Client: What is the starting design, and how does it sit on its target?

Consultant: It is a 66-residue minibinder with two helices, and it has no reliably predicted placement on the target, a halobacterial output domain-containing protein. All structures and outcomes here are computed, with each design judged at its modelled interface, and none is measured.

Target: MGPENQEQQLLVEYEIPADESVSMAAVHAVSSLKECEPWELSPLYRTIDPEMLDDLCESQRDGIVKFVYSGFHITVEEGEYLLLRPADHG

Starting binder: MSRKARAIFREFLWYIKEMAEKFAEKLAKAKSEEEREEIIKESMEAFRRFIEDNSDDFNELLKEMQ

In silico complex, binder last:
Amino acid sequence: MGPENQEQQLLVEYEIPADESVSMAAVHAVSSLKECEPWELSPLYRTIDPEMLDDLCESQRDGIVKFVYSGFHITVEEGEYLLLRPADHG
Amino acid sequence: MSRKARAIFREFLWYIKEMAEKFAEKLAKAKSEEEREEIIKESMEAFRRFIEDNSDDFNELLKEMQ
């Protein structure tokens, strides 16, 4: 109907601010994409333990960490960027 | 404090901080009493909705802080 799987091919890059953890950045990035406020989303802790996520990303700084939050596949690269794309089953 | 309660507490402080910062910025840009009143009303509604939407988790947090 529309362009070829635009929602599945839409990849948004979010640079993690120096004063934000990965968990905070994930919430901010998703809220920006959904055009809502962070507090209007389901809390991250209902999906994944934010402290464990932050610790994992810190320990895997030269690698890639992936998780799903609030309808998005999120990839963390080098603890510096989030790459977000809509999850299937939209 | 349990791990779950700590996660709730940390994330709630975050959201309260984000709400407060957003509304403080809007108030700083307000140019009339009418606009200020509207922003205050909006902020009260946002905080009320936040508490209401997360009341079970607030109650869980309160139990852990007794």

Each trial is compared with the template, the best design so far. Swaps are always in the binder.

Client: Does M19→F, in the first helix, reduce binding?

Consultant: No, predicted binding holds. With either hydrophobic side chain, the binder finds no definite position.

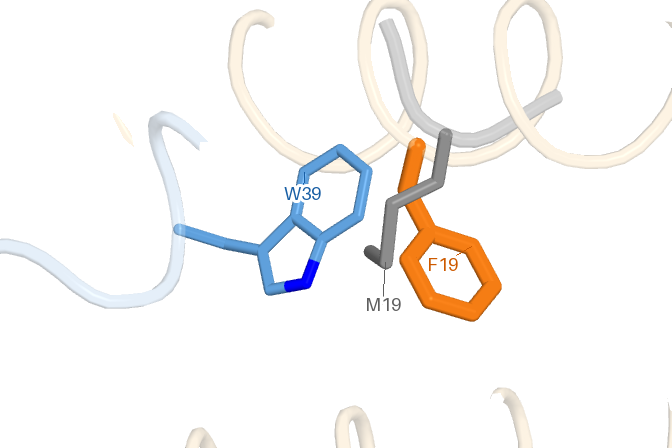
M19→F near target W39, with the old side chain in gray, the new in orange and target residues in blue. These views use one predicted model apiece and draw its polar contacts as dashes; the discussion ignores those that don't recur across predictions.

Client: Tell me what R49→K, in the second helix, does to affinity.

Consultant: It leaves predicted affinity unchanged. The positive charge remains, and the placement stays uncertain.

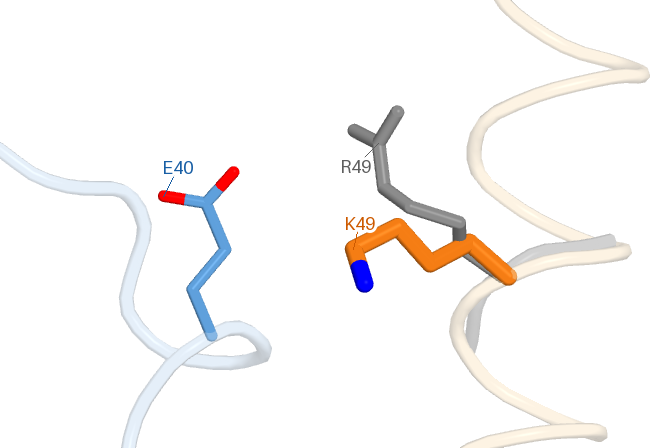
R49→K near target E40.

Client: How does R49→N compare with the template?

Consultant: It probably matches it. Removing the charge doesn't settle the binder either.

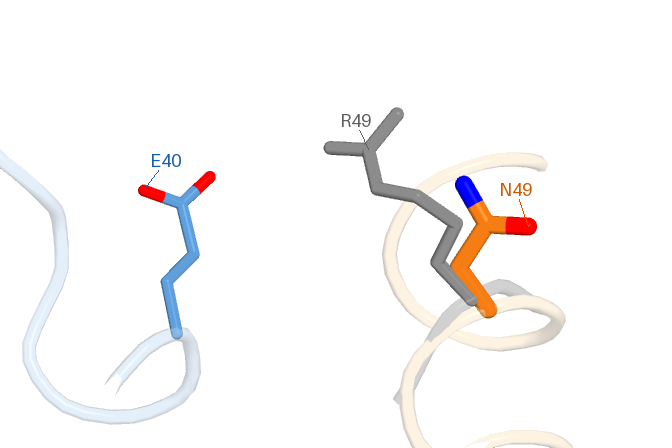
R49→N near target E40.

Client: What happens to binding with E18→N?

Consultant: It stays put in the prediction. A shorter, neutral side chain in the first helix still yields no dependable contacts.

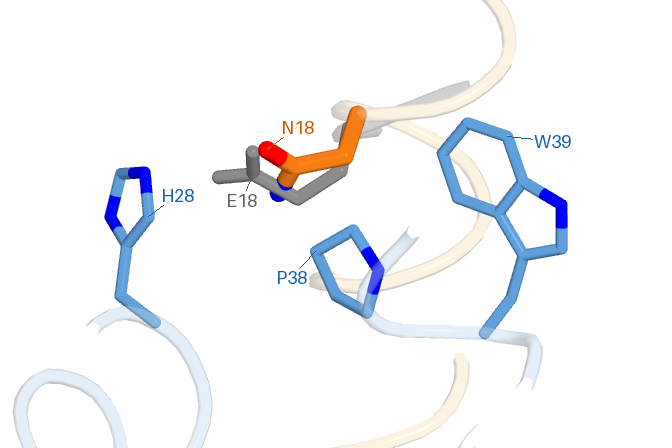
E18→N near target H28, P38 and W39.

Client: Assume E11→Y. Is binding predicted to drop?

Consultant: No, it's predicted to stay level. Trading this first-helix acid for a ring leaves the complex unresolved, so the starting design remains the template.

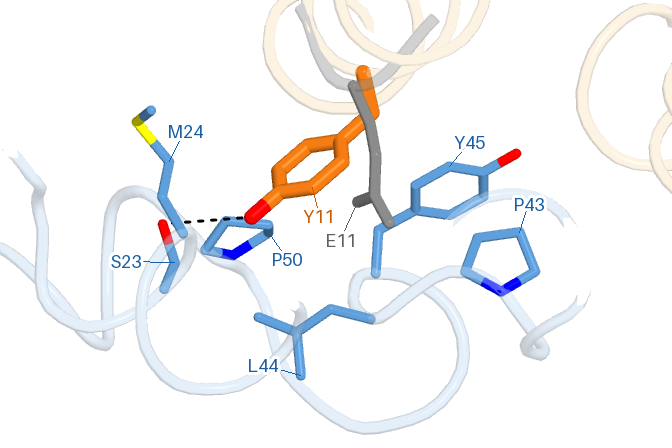
E11→Y near target P43, L44 and Y45.

Client: Are R10→K, Y15→L and M19→I together a gain or a loss?

Consultant: Seemingly a large gain, and this becomes the template. The first helix now docks in a defined way: K10 forms a salt bridge with target E51, L15 rests against target P38 and W39, and I19 also meets W39. Branched hydrophobic side chains plausibly suit those rings, though no one swap can take the credit.

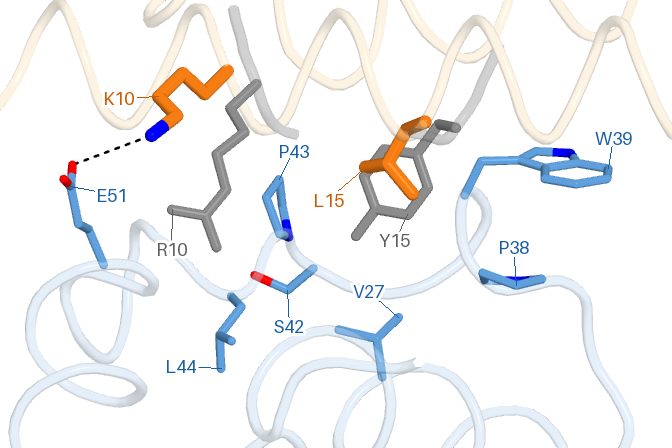
Y15→L and R10→K with target P38, W39 and E51.

Client: Do R6→M, D53→E and D57→E reduce binding?

Consultant: Yes, they reduce predicted binding. M6 loses arginine's salt bridge to target E51. In the second helix, position 53 gives up a backbone hydrogen bond with target R46. E57 keeps its salt bridge to R46 and its contact with target Y45, but loses the hydrogen bond to that tyrosine. Any of these losses could contribute.

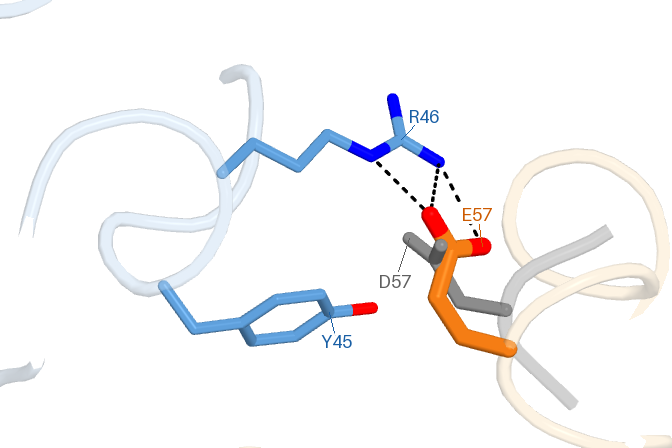
D57→E with target Y45 and R46.

Client: What does K10→N do to affinity?

Consultant: It leaves predicted affinity about the same. Asparagine only grazes target E51, so lysine's salt bridge appears dispensable, perhaps because binder R6 also pairs with E51. The template keeps K10.

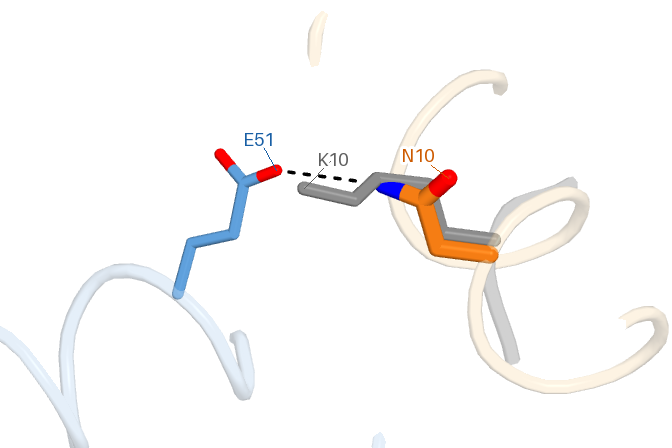
K10→N with target E51.

Client: Evaluate R6→Y, I8→Y and K10→Y against the template.

Consultant: The variant probably matches it and isn't kept. Both salt bridges to target E51 go, but Y6 hydrogen-bonds to it, and Y10 lies against target P50 and E51 while hydrogen-bonding to target D54. Y8 touches target Y45, as isoleucine does. Elsewhere, binder W14 loses target H28, and binder N54 loses its hydrogen bond to target R46. Gains and losses may cancel.

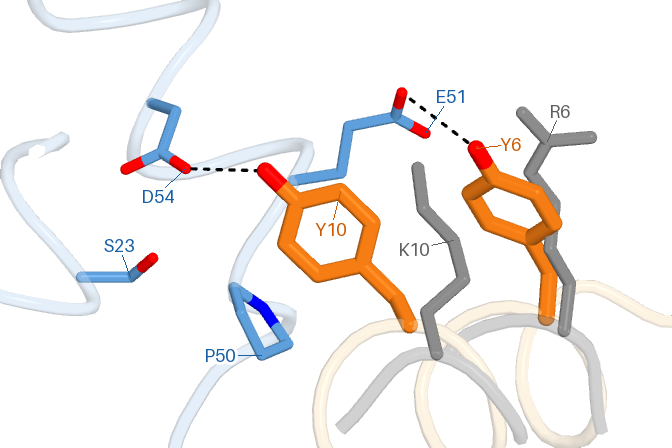
K10→Y and R6→Y with target P50, E51 and D54.

Client: If E11→V, L15→W and I19→Y go in, what happens?

Consultant: Predicted binding decreases sharply, and the docking becomes uncertain. In the template, E11 lies along target P43, L44 and Y45, hydrogen-bonding to the backbone of the latter two. Valine's side chain cannot make those bonds, and the bigger rings at 15 and 19 may crowd target W39.

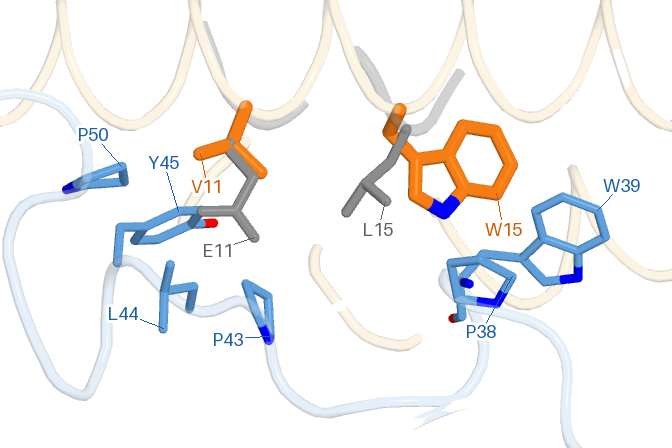
E11→V and L15→W with target P38, W39, L44 and Y45.

Client: Assume L15→F alone. Is binding predicted to drop?

Consultant: Yes, steeply. Leucine's fit against target P38 and W39 gives way to no clear placement at all. Designs with tyrosine or tryptophan here also lack one, suggesting that this spot doesn't accommodate an aromatic ring.

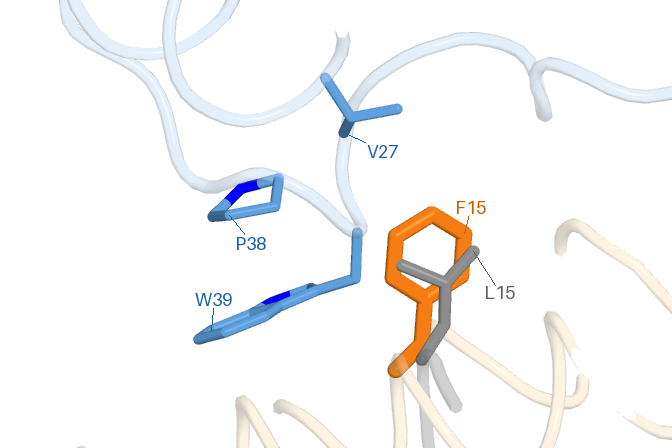
L15→F with target V27, P38 and W39.

Client: Is I19→S a gain or a loss?

Consultant: Seemingly a loss. Isoleucine covers part of target W39, whereas with small, polar serine the binder has no settled position. Hydrophobic contact here probably helps anchor the helix.

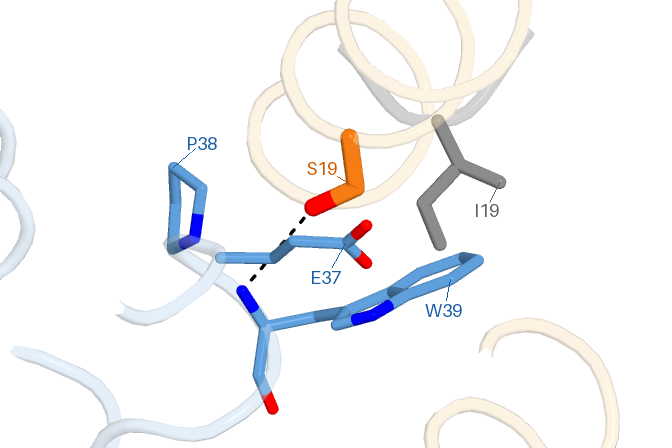
I19→S with target E37, P38 and W39.

Client: Does A7→I reduce binding?

Consultant: No, it increases predicted binding, and I7 joins the template. Alanine in this first-helix position hardly reaches target Y45, D49 and P50. Isoleucine presses against Y45 and P50, plausibly filling spare room. Binder R3 also gains salt bridges to target D49 and E51.

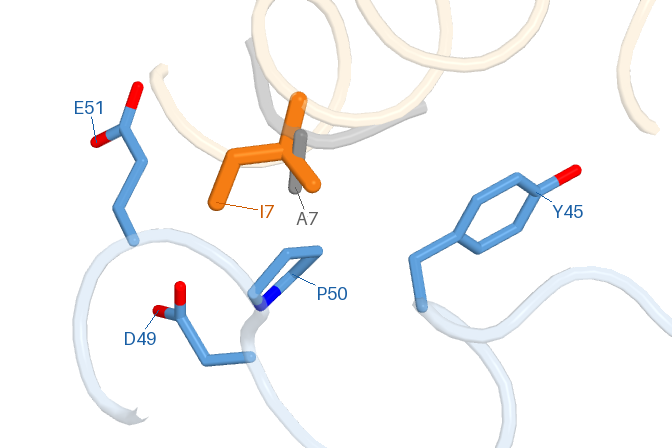
A7→I with target Y45, D49, P50 and E51.

Client: Tell me what A24→V does to affinity.

Consultant: It leaves predicted affinity unchanged, and A24 stays. Neither side chain makes lasting contact with the target from this part of the first helix.

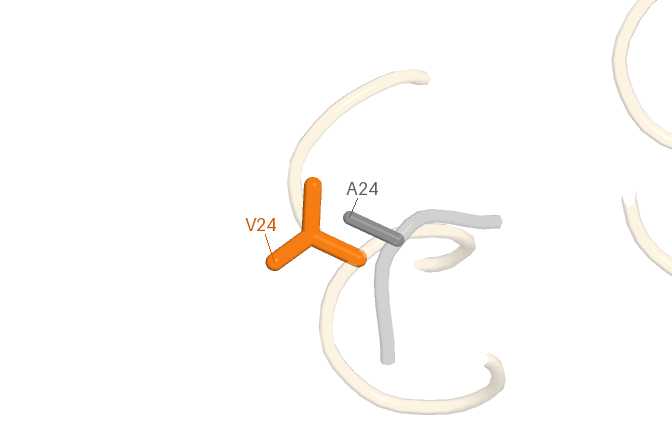
A24→V, with no target residue close enough to draw.

Client: How do R49→H, D53→E and N54→F compare with the template?

Consultant: Together they probably underperform it. Position 49 stays off the interface, and position 53 goes from brushing target R46 to a backbone hydrogen bond with it. F54 trades asparagine's hydrogen bond to R46 for contact with target P43, while binder F12 loses target Y45. Those losses may outweigh the gains.

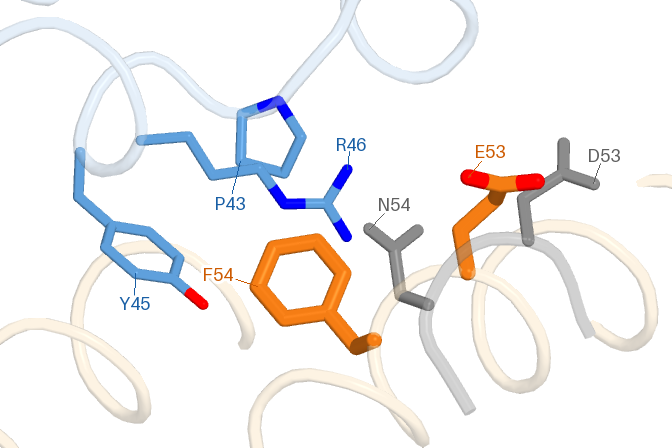
N54→F and D53→E with target P43, Y45 and R46.

Client: What happens with R49→K on the present template?

Consultant: Predicted binding stays put, so R49 remains. Even with the binder docked, neither residue engages the target consistently.

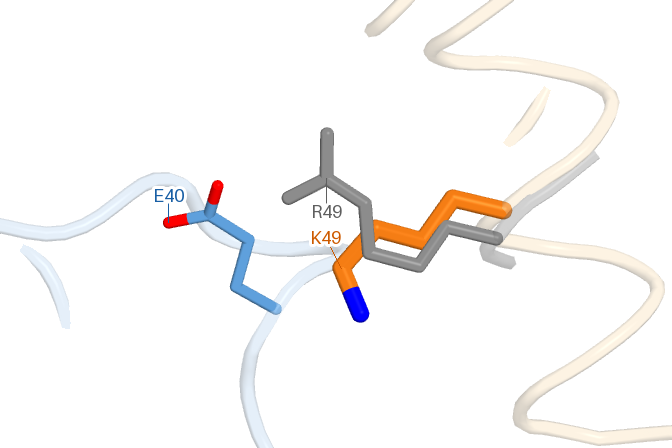
R49→K near target E40.

Client: Assume F12→L. Is binding predicted to drop?

Consultant: No, it's predicted to rise, and L12 enters the template. Both side chains sit against target Y45 from the first helix, and binder K10 loses its salt bridge to target E51, so the contacts don't explain the gain. The smaller leucine may simply fit more comfortably.

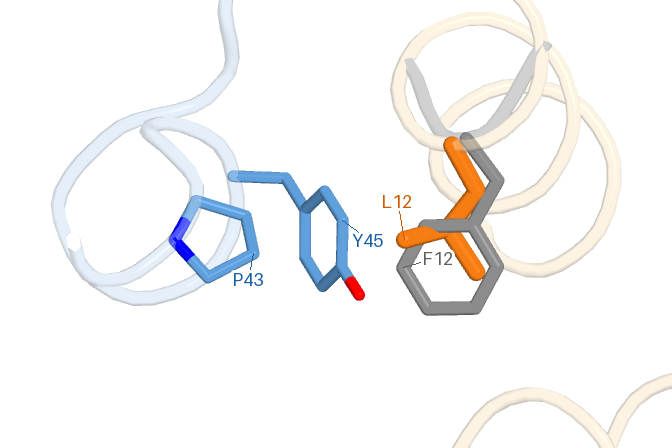
F12→L with target P43 and Y45.

Client: Are I7→H, I8→L and L12→M a gain or a loss?

Consultant: Seemingly a large loss, with no trustworthy placement left. In the template, I7 meets target P50 and E51, while I8 and L12 lie against target Y45. Polar histidine and two reshaped neighbors may spoil that packing, but their effects can't be separated.

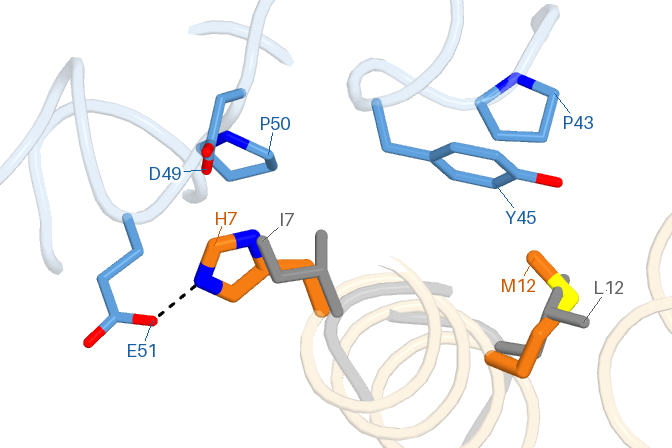
I7→H and L12→M with target Y45, P50 and E51.

Client: Do R6→N, E11→Q and W14→Y reduce binding?

Consultant: Yes, they greatly reduce predicted binding. N6 loses the salt bridge to target E51, although binder K10 regains one. Q11 touches target Y45 and P50 but lacks glutamate's hydrogen bonds to the target backbone, perhaps because an amide accepts them less well than a carboxylate. W14 spans target M24, V27 and H28, whereas Y14 keeps M24 and hydrogen-bonds to H28 but loses V27. All three swaps may contribute.

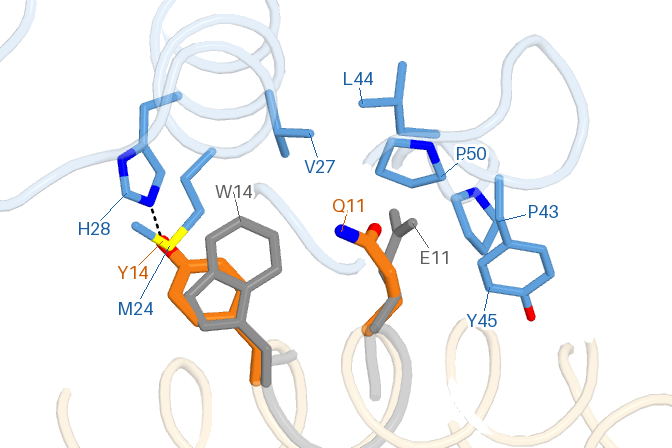
E11→Q and W14→Y with target M24, V27, H28, L44 and Y45.

Client: Which design is best overall?

Consultant: The template carrying A7→I, R10→K, F12→L, Y15→L and M19→I. It has a confidently modelled interface and is predicted to bind far better than the start.

Final binder: MSRKARIIFKELLWLIKEIAEKFAEKLAKAKSEEEREEIIKESMEAFRRFIEDNSDDFNELLKEMQ

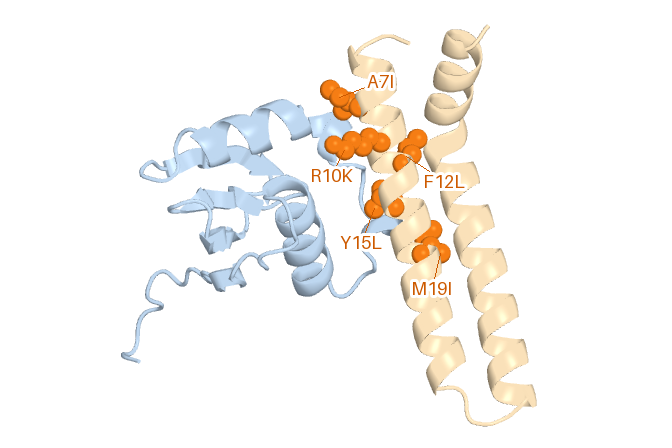
The final complex, with the target pale blue, the binder pale orange and side chains that differ from the start as orange spheres.

Client: What does this target want from a binder?

Consultant: The predictions favor a first helix with branched hydrophobic side chains on two patches. At target P38 and W39, they favor leucine at 15 and isoleucine at 19. Around target Y45 and P50, they favor isoleucine over alanine at 7 and leucine over phenylalanine at 12, with I8 alongside. Binder W14 covers target M24, V27 and H28, and binder F50 adds contact with target W39.

The favored design also supplies polar partners. Binder E11 hydrogen-bonds to the target backbone at L44 and Y45, E18 bonds to target H28, and K22 pairs with target E37. Binder R3 and R6 meet the target's acidic D49 and E51 patch, while N54 and D57 engage target R46. Several of these are never swapped alone, so their individual worth is uncertain.

Positions 10, 24 and 49 tolerate the single swaps tried. The predictions argue against an aromatic ring at 15, serine at 19, and combinations that remove E11's backbone hydrogen bonds or disturb the packing around target Y45.